# A nanobody against an Mrr domain protein

The target is a type IV restriction endonuclease Mrr domain-containing protein from a Marinimicrobia bacterium, possibly just one domain of it. The binder is a 118-residue nanobody, numbered sequentially along its chain rather than by an antibody scheme.

Target sequence: MINRLIKIDPRKIGLSPRSEILSNAKLQYYIVKDRKSRIIMKDGHQILHQANIIRRRIPGVVITLATSAPVCRKTEAFLGKNGINILSLADLLA

Starting nanobody: QVQLQESGGGLVQAGGSLRLSCAASAALSSLIFVGWYRQAPGKERAAAAAAYGELYTNAADSVKGRFTISRDNAKNTVYLQMNSLKPEDTAVYYCAAVRFGEPGPFYWGQGTQVTVSS

Computed backbone of the complex, before any changes:
Amino acid sequence: MINRLIKIDPRKIGLSPRSEILSNAKLQYYIVKDRKSRIIMKDGHQILHQANIIRRRIPGVVITLATSAPVCRKTEAFLGKNGINILSLADLLA
Amino acid sequence: QVQLQESGGGLVQAGGSLRLSCAASAALSSLIFVGWYRQAPGKERAAAAAAYGELYTNAADSVKGRFTISRDNAKNTVYLQMNSLKPEDTAVYYCAAVRFGEPGPFYWGQGTQVTVSS
Repeated sequence: MINRLIKIDPRKIGLSPRSEILSNAKLQYYIVKDRKSRIIMKDGHQILHQANIIRRRIPGVVITLATSAPVCRKTEAFLGKNGINILSLADLLA
Repeated sequence: QVQLQESGGGLVQAGGSLRLSCAASAALSSLIFVGWYRQAPGKERAAAAAAYGELYTNAADSVKGRFTISRDNAKNTVYLQMNSLKPEDTAVYYCAAVRFGEPGPFYWGQGTQVTVSS
């Protein structure tokens, strides 16, 4: 299976131009948060909002948070309950 | 490895209903995504309905209001309830899943045929 990632223009999928989105151009989309500050519940709600915009356009798409930041345990659980996978950015790009 | 086995397909008259089942070899709590996809003759496989974690589901526009995806965690089984079936719903239906923490191979079932006669 080819795991090549491409950069997606977020405006084409209804997201803010500030969003950083990678995809395998099929059913795997990654919301990228490359930062040092911890991902907290405010971020979790923002990430879920972005994921739902993508899901409306691409039914059956799997959304993953790819981040270099630690994720607080409450936010990790929130994202998981909402079907958002979590990977370290380093593992994704390795 | 997650193995998925679909069942419940068959022949049904237009306007009828079917319930598909997808038995998973892993606890559903270990799956962050489960979905039903279908492939009609001469067409590409397309999503029908999907469940994202415990809290969110959606369906393709062509089946909204008619198809409902659900889970039974105790039985490790995902269902697709299909109501008001149309001949256009004729397809092989596939269950698919993604395991939490994995970068992304979908696990796929073998498929079950649904045929809707007019």

The site spans target strands carrying Gln28, Tyr30, Val62 and Asn85, a loop around Gly60, and helical residues including Arg55 and Lys81. The nanobody's CDR1 and CDR3 loops lie mainly against the strands, while CDR2 reaches the helices.

All structures here are computed, and every change in binding is a model's judgment of the interface, not a measurement. Each variant is built from and compared with the baseline, the best design so far.

## The CDR2 and CDR3 loops

With Leu55 to Gln in CDR2, predicted binding is essentially unaffected. Leucine packs against target Lys81 and shares a backbone hydrogen bond with it, whereas glutamine only grazes Lys81 and Asn82. New contacts, from binder Tyr52 to target Val61 and binder Phe100 to target Gly80, may compensate. The baseline keeps leucine.

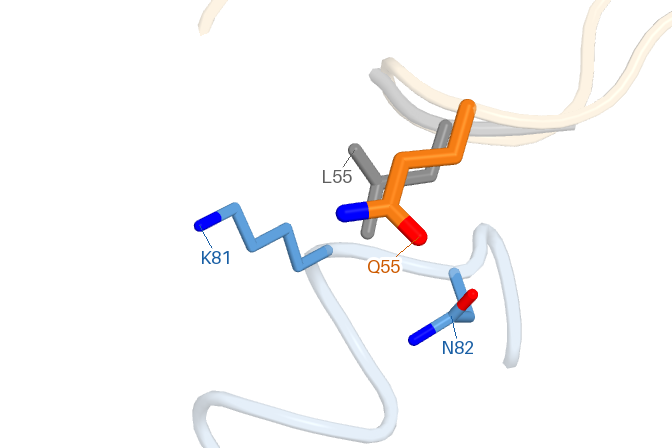
Leu55 to Gln near Lys81 and Asn82, with the old side chain gray, the new one orange and target residues blue. Here and below, any dashes link polar atoms that lie close in one sampled model; only those that persist from model to model count as bonds in the text.

For Gly104 to Leu in CDR3, the predicted outcome is no real change in affinity. Either residue hydrogen-bonds to target Gln28 through its backbone, and the hydrophobic side chain adds no packing. Glycine stays in the baseline.

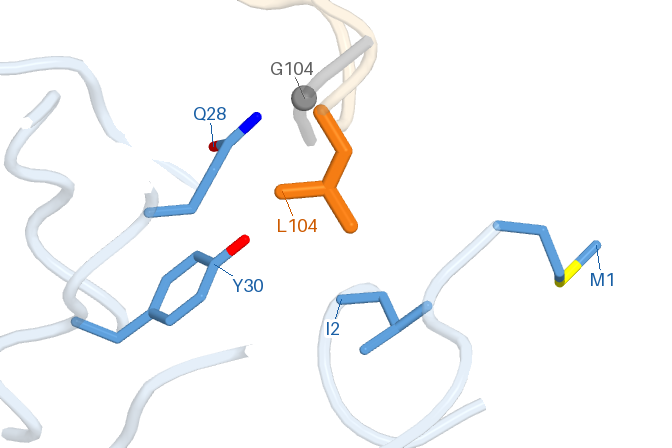
Gly104 to Leu, with target Met1, Ile2, Gln28 and Tyr30.

One would expect the Phe100 to Ser variant, also in CDR3, to bind more tightly than the baseline. The phenylalanine merely brushes target Gly80, Ile84 and Asn85, and serine just brushes Asn85. Next door, however, binder Arg99 gains a backbone hydrogen bond to Asn85. Removing a poorly packed ring may let the loop settle against the strand. This variant becomes the baseline.

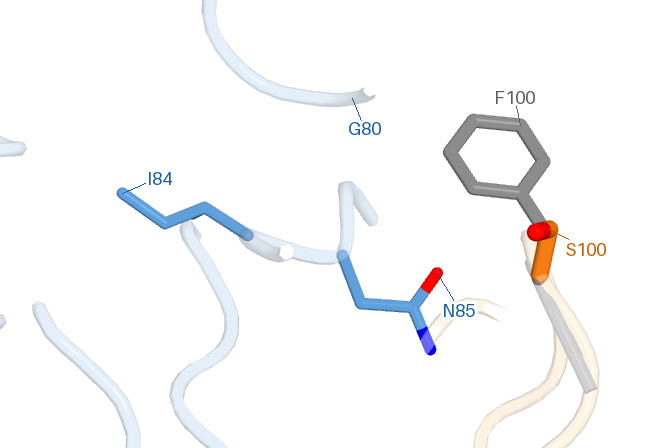
Phe100 to Ser, with target Gly80, Ile84 and Asn85.

## Around CDR1 and the CDR2 turn

With Phe33 to Glu in CDR1, predicted binding suffers badly. The ring rests on target Gly60 and Val62, but with glutamate the nanobody cannot be placed reliably. A likely reason is that a charge is costly to bury against this nonpolar patch. Phenylalanine is retained.

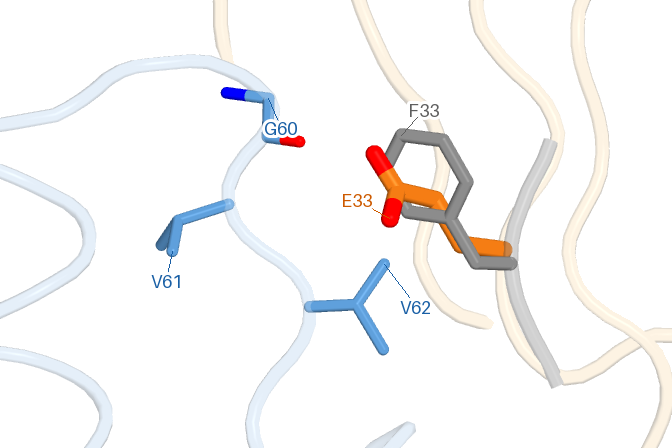
Phe33 to Glu, overlaid on the baseline pose, with target Gly60, Val61 and Val62.

For Gly53 to Ser in CDR2 together with Arg99 to Thr, the predicted outcome is a large loss of affinity. Serine, like glycine, sits only loosely near target Lys81, and threonine lacks arginine's backbone bond to target Asn85. Binder Glu54 also loses its backbone bond to Lys81, and binder Ile32 leaves target Gly80 and Ile84. Either mutation could be responsible, and neither is kept.

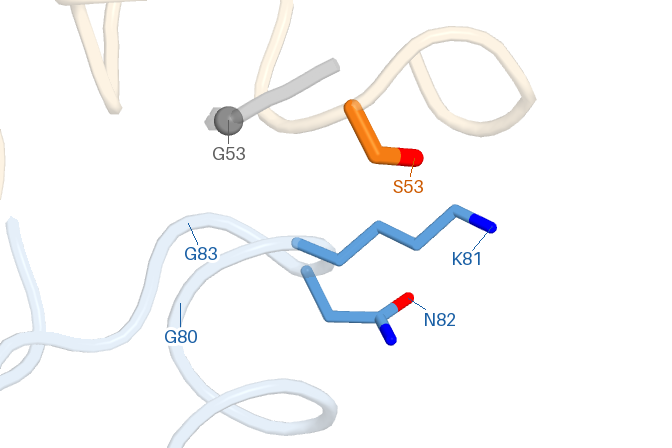
Gly53 to Ser, with target Gly80, Lys81, Asn82 and Gly83.

One would expect the variant combining Phe33 to Lys and Gly53 to Ile to bind far more weakly. No dependable pose emerges. Lysine replaces the ring on target Gly60 and Val62 with a charged chain, while isoleucine adds bulk near target Gly80, Lys81 and Gly83. The earlier glutamate result makes position 33 a suspect, but the effects cannot be separated. The baseline stands.

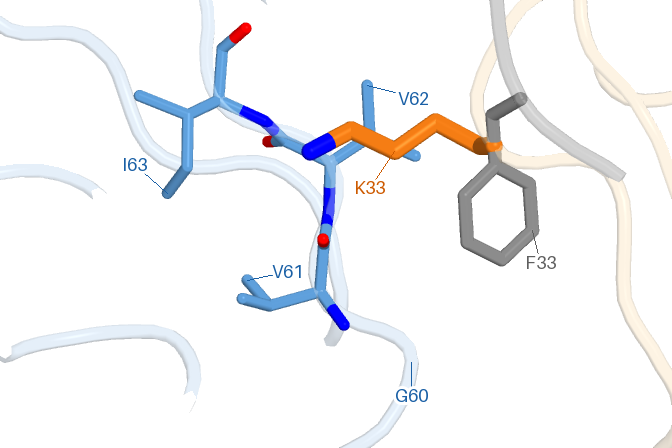
Phe33 to Lys, overlaid on the baseline pose, with target Gly60, Val61, Val62 and Ile63.

With Gly53 to Arg and Glu54 to Tyr, predicted binding suffers severely, and the placement is again uncertain. In the baseline, this turn lies close enough for Glu54 to bond backbone to backbone with target Lys81. Larger side chains may crowd that approach, or the turn may need glycine's flexibility. Both mutations are dropped.

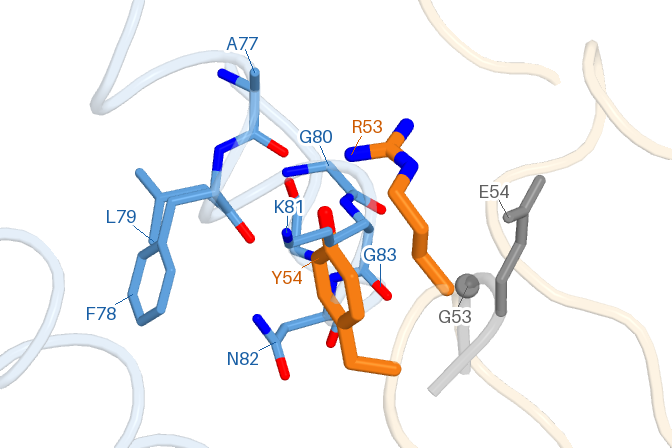
Gly53 to Arg and Glu54 to Tyr, overlaid on the baseline pose, with target Ala77 through Ile84.

## The Arg55 helix and the strands under CDR3

For Tyr56 to Phe in CDR2, the predicted outcome is a loss of affinity. The ring still packs on target Arg55 and now reaches Asn52, but binder Leu55 loses its packing and backbone bond to target Lys81. The tyrosine hydroxyl may help position the loop, although it shows no hydrogen bond to the target. Tyrosine stays.

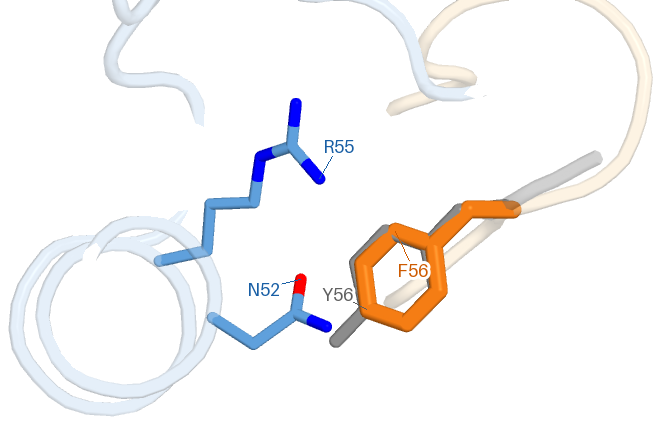
Tyr56 to Phe, with target Asn52 and Arg55.

One would expect the Gly104 to Ser variant to bind more tightly. The backbone bond to target Gln28 persists, while binder Glu102 loses its backbone bond to target Asn85, so these contacts do not explain the gain. Since leucine brought no benefit here, polarity may matter more than simply replacing glycine. Ser104 joins the baseline.

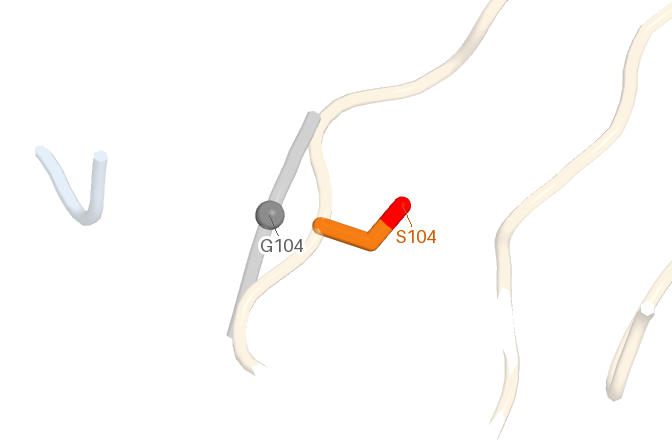
Gly104 to Ser, with no target residue near enough to be drawn.

With Ser100 to Ala and Pro105 to Arg, both in CDR3, predicted binding improves. Before and after, position 100 only skims target Asn85, and position 105 only skims target Gln28. The changes lie elsewhere: binder Glu54, Asn58 and Pro103 gain packing on target Lys81, Pro59 and Asn85, respectively, while binder Ile32 and Ala47 give some up. This suggests a small reseating of the nanobody, which cannot be credited to either mutation alone. Both are carried forward.

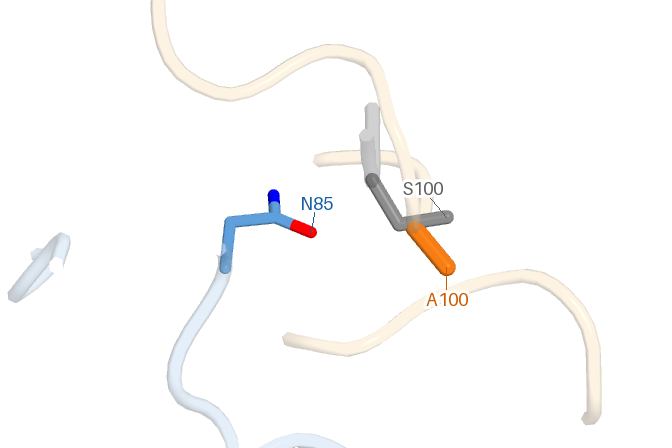
Ser100 to Ala, with target Asn85.

## Across the face from Arg55 to Leu87

For Ile32 to Pro in CDR1, the predicted outcome is a steep loss of affinity. Isoleucine packs on target Gly83 and Asn85, while proline keeps only Gly83, and binder Glu54 stops packing on target Lys81. Proline has less reach and restricts the backbone, either of which could unsettle this edge. Isoleucine remains.

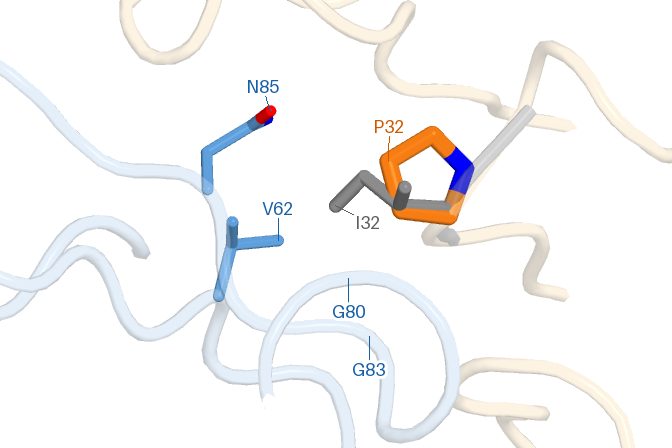
Ile32 to Pro, with target Val62, Gly80, Gly83 and Asn85.

One would expect the Tyr52 to Met variant, in CDR2, to bind much more weakly. Tyrosine packs on target Arg55 and hydrogen-bonds to the backbone of target Gly60. Methionine packs on both but has no hydroxyl to make that bond. Hydrophobic contact alone seems a poor substitute for a rigid ring with a polar tip, and the baseline is unchanged.

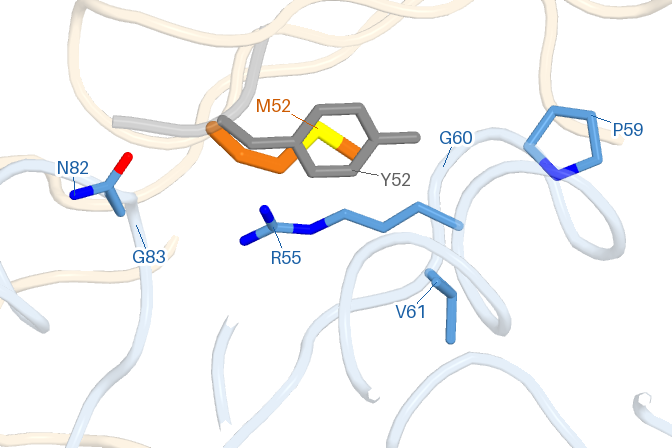
Tyr52 to Met, with target Arg55, Pro59, Gly60, Val61, Asn82 and Gly83.

With Gly101 to Ala in CDR3, predicted binding suffers. Glycine's backbone hydrogen-bonds to target Asn85, whereas alanine makes no lasting contact, and binder Arg99 loses its own bond to Asn85. Glycine can adopt backbone angles that other residues disfavor, and the loop may rely on them here. It is kept.

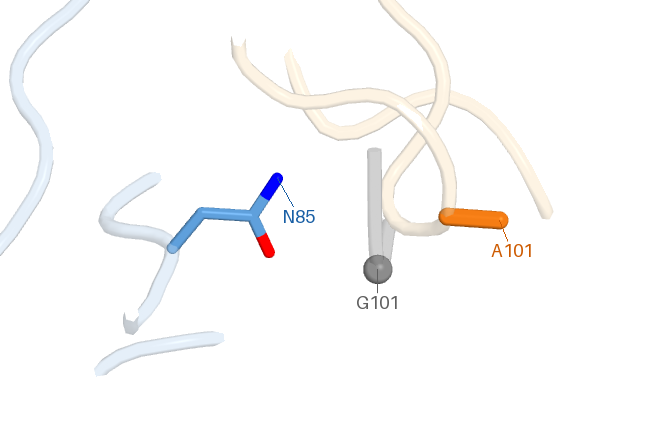
Gly101 to Ala, with target Asn85.

For Tyr56 to Asp, the predicted outcome is lower affinity. An acid near target Arg55 could in principle form a salt bridge, but the short aspartate hardly reaches Arg55 or Asn52, and the ring's packing is gone. Together with the phenylalanine result, this suggests that both ring and hydroxyl are useful. The mutation is discarded.

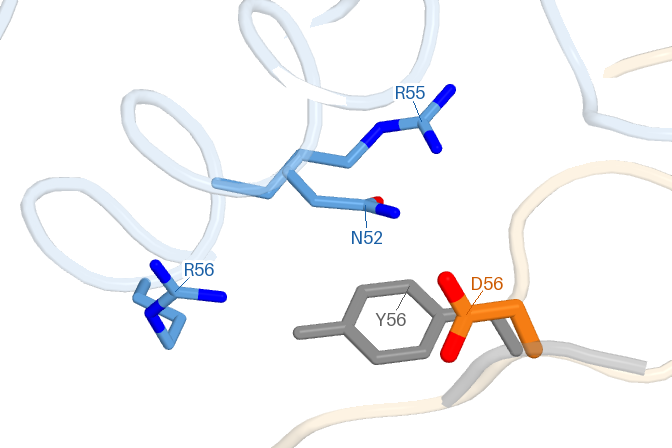
Tyr56 to Asp, with target Asn52, Arg55 and Arg56.

One would expect the variant with Ile32 to Ala and Arg99 to Lys to bind more weakly. Lysine preserves the backbone bond to target Asn85. Alanine, like proline before it, touches target Gly83 but no longer packs on Asn85. That points toward position 32, though a cost from lysine cannot be excluded. Neither mutation is adopted.

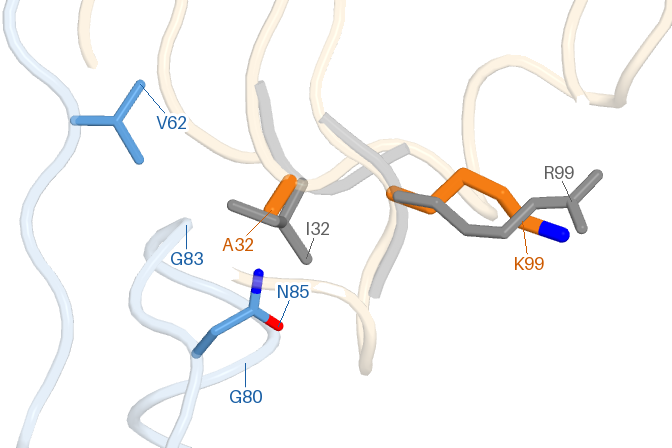
Ile32 to Ala and Arg99 to Lys, with target Val62, Gly80, Gly83 and Asn85.

With Ala100 to Arg and Ser104 to Glu, predicted binding is about the same. Arginine packs on target Gly80, where alanine only brushed Asn85. In the current baseline, Ser104 hydrogen-bonds to target Tyr30; glutamate trades that for packing on Leu87 and keeps the backbone bond to Gln28. Both positions appear to have room for long side chains, although opposing effects could be canceling. The baseline stays as it is.

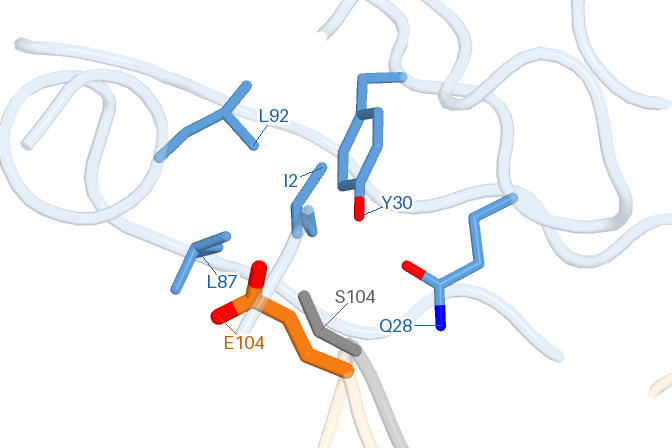
Ser104 to Glu, with target Ile2, Gln28, Tyr30, Leu87 and Leu92.

For Phe33 to Leu, the predicted outcome is reduced affinity. Leucine holds on to target Val62 but shifts from Gly60 to Val61, and binder Glu54, Asn58 and Phe106 each lose some packing. The penalty is milder than with glutamate, suggesting that nonpolar character helps and a flat ring fits better still. Phenylalanine is retained.

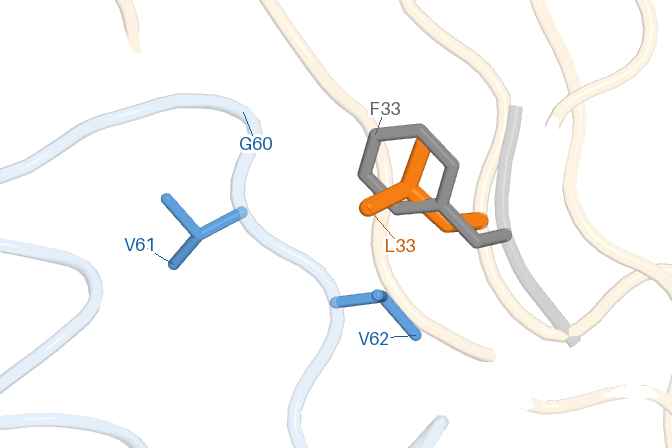
Phe33 to Leu, with target Gly60, Val61 and Val62.

## What the target wants from a binder

The best design overall differs from the start by Phe100 to Ala, Gly104 to Ser and Pro105 to Arg, all in CDR3. It is predicted to bind far better than the starting nanobody, with a confidently modelled interface.

Final nanobody: QVQLQESGGGLVQAGGSLRLSCAASAALSSLIFVGWYRQAPGKERAAAAAAYGELYTNAADSVKGRFTISRDNAKNTVYLQMNSLKPEDTAVYYCAAVRAGEPSRFYWGQGTQVTVSS

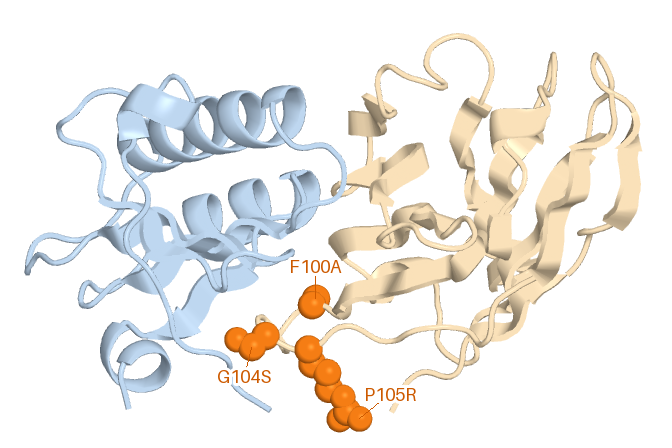
The whole final complex, with the target pale blue, the binder pale orange and side chains that differ from the start as orange spheres.

The predictions favor an aromatic core on the binder: Phe33 over target Gly60 and Val62, Tyr52 bonding to the Gly60 backbone, and Tyr56 against target Arg55. Binder Ile32 supplies a branched hydrophobic side chain beside target Gly83 and Asn85. Binder Tyr37, Val98, Phe106 and Trp108 add packing around target Leu27 and Val62, although none is tested by mutation.

They also favor a CDR3 whose backbone can bond to target Asn85 and Gln28, with glycine at 101 and a polar residue such as serine at 104. Position 100 does better with serine than phenylalanine, and the best design pairs alanine there with arginine at 105.

The changes to avoid, by these predictions, are charge at binder position 33, shorter residues at 32, loss of either CDR2 tyrosine, and alanine at 101. Keeping Gly53 is also prudent, since every variant replacing it fares much worse, though always alongside a second mutation.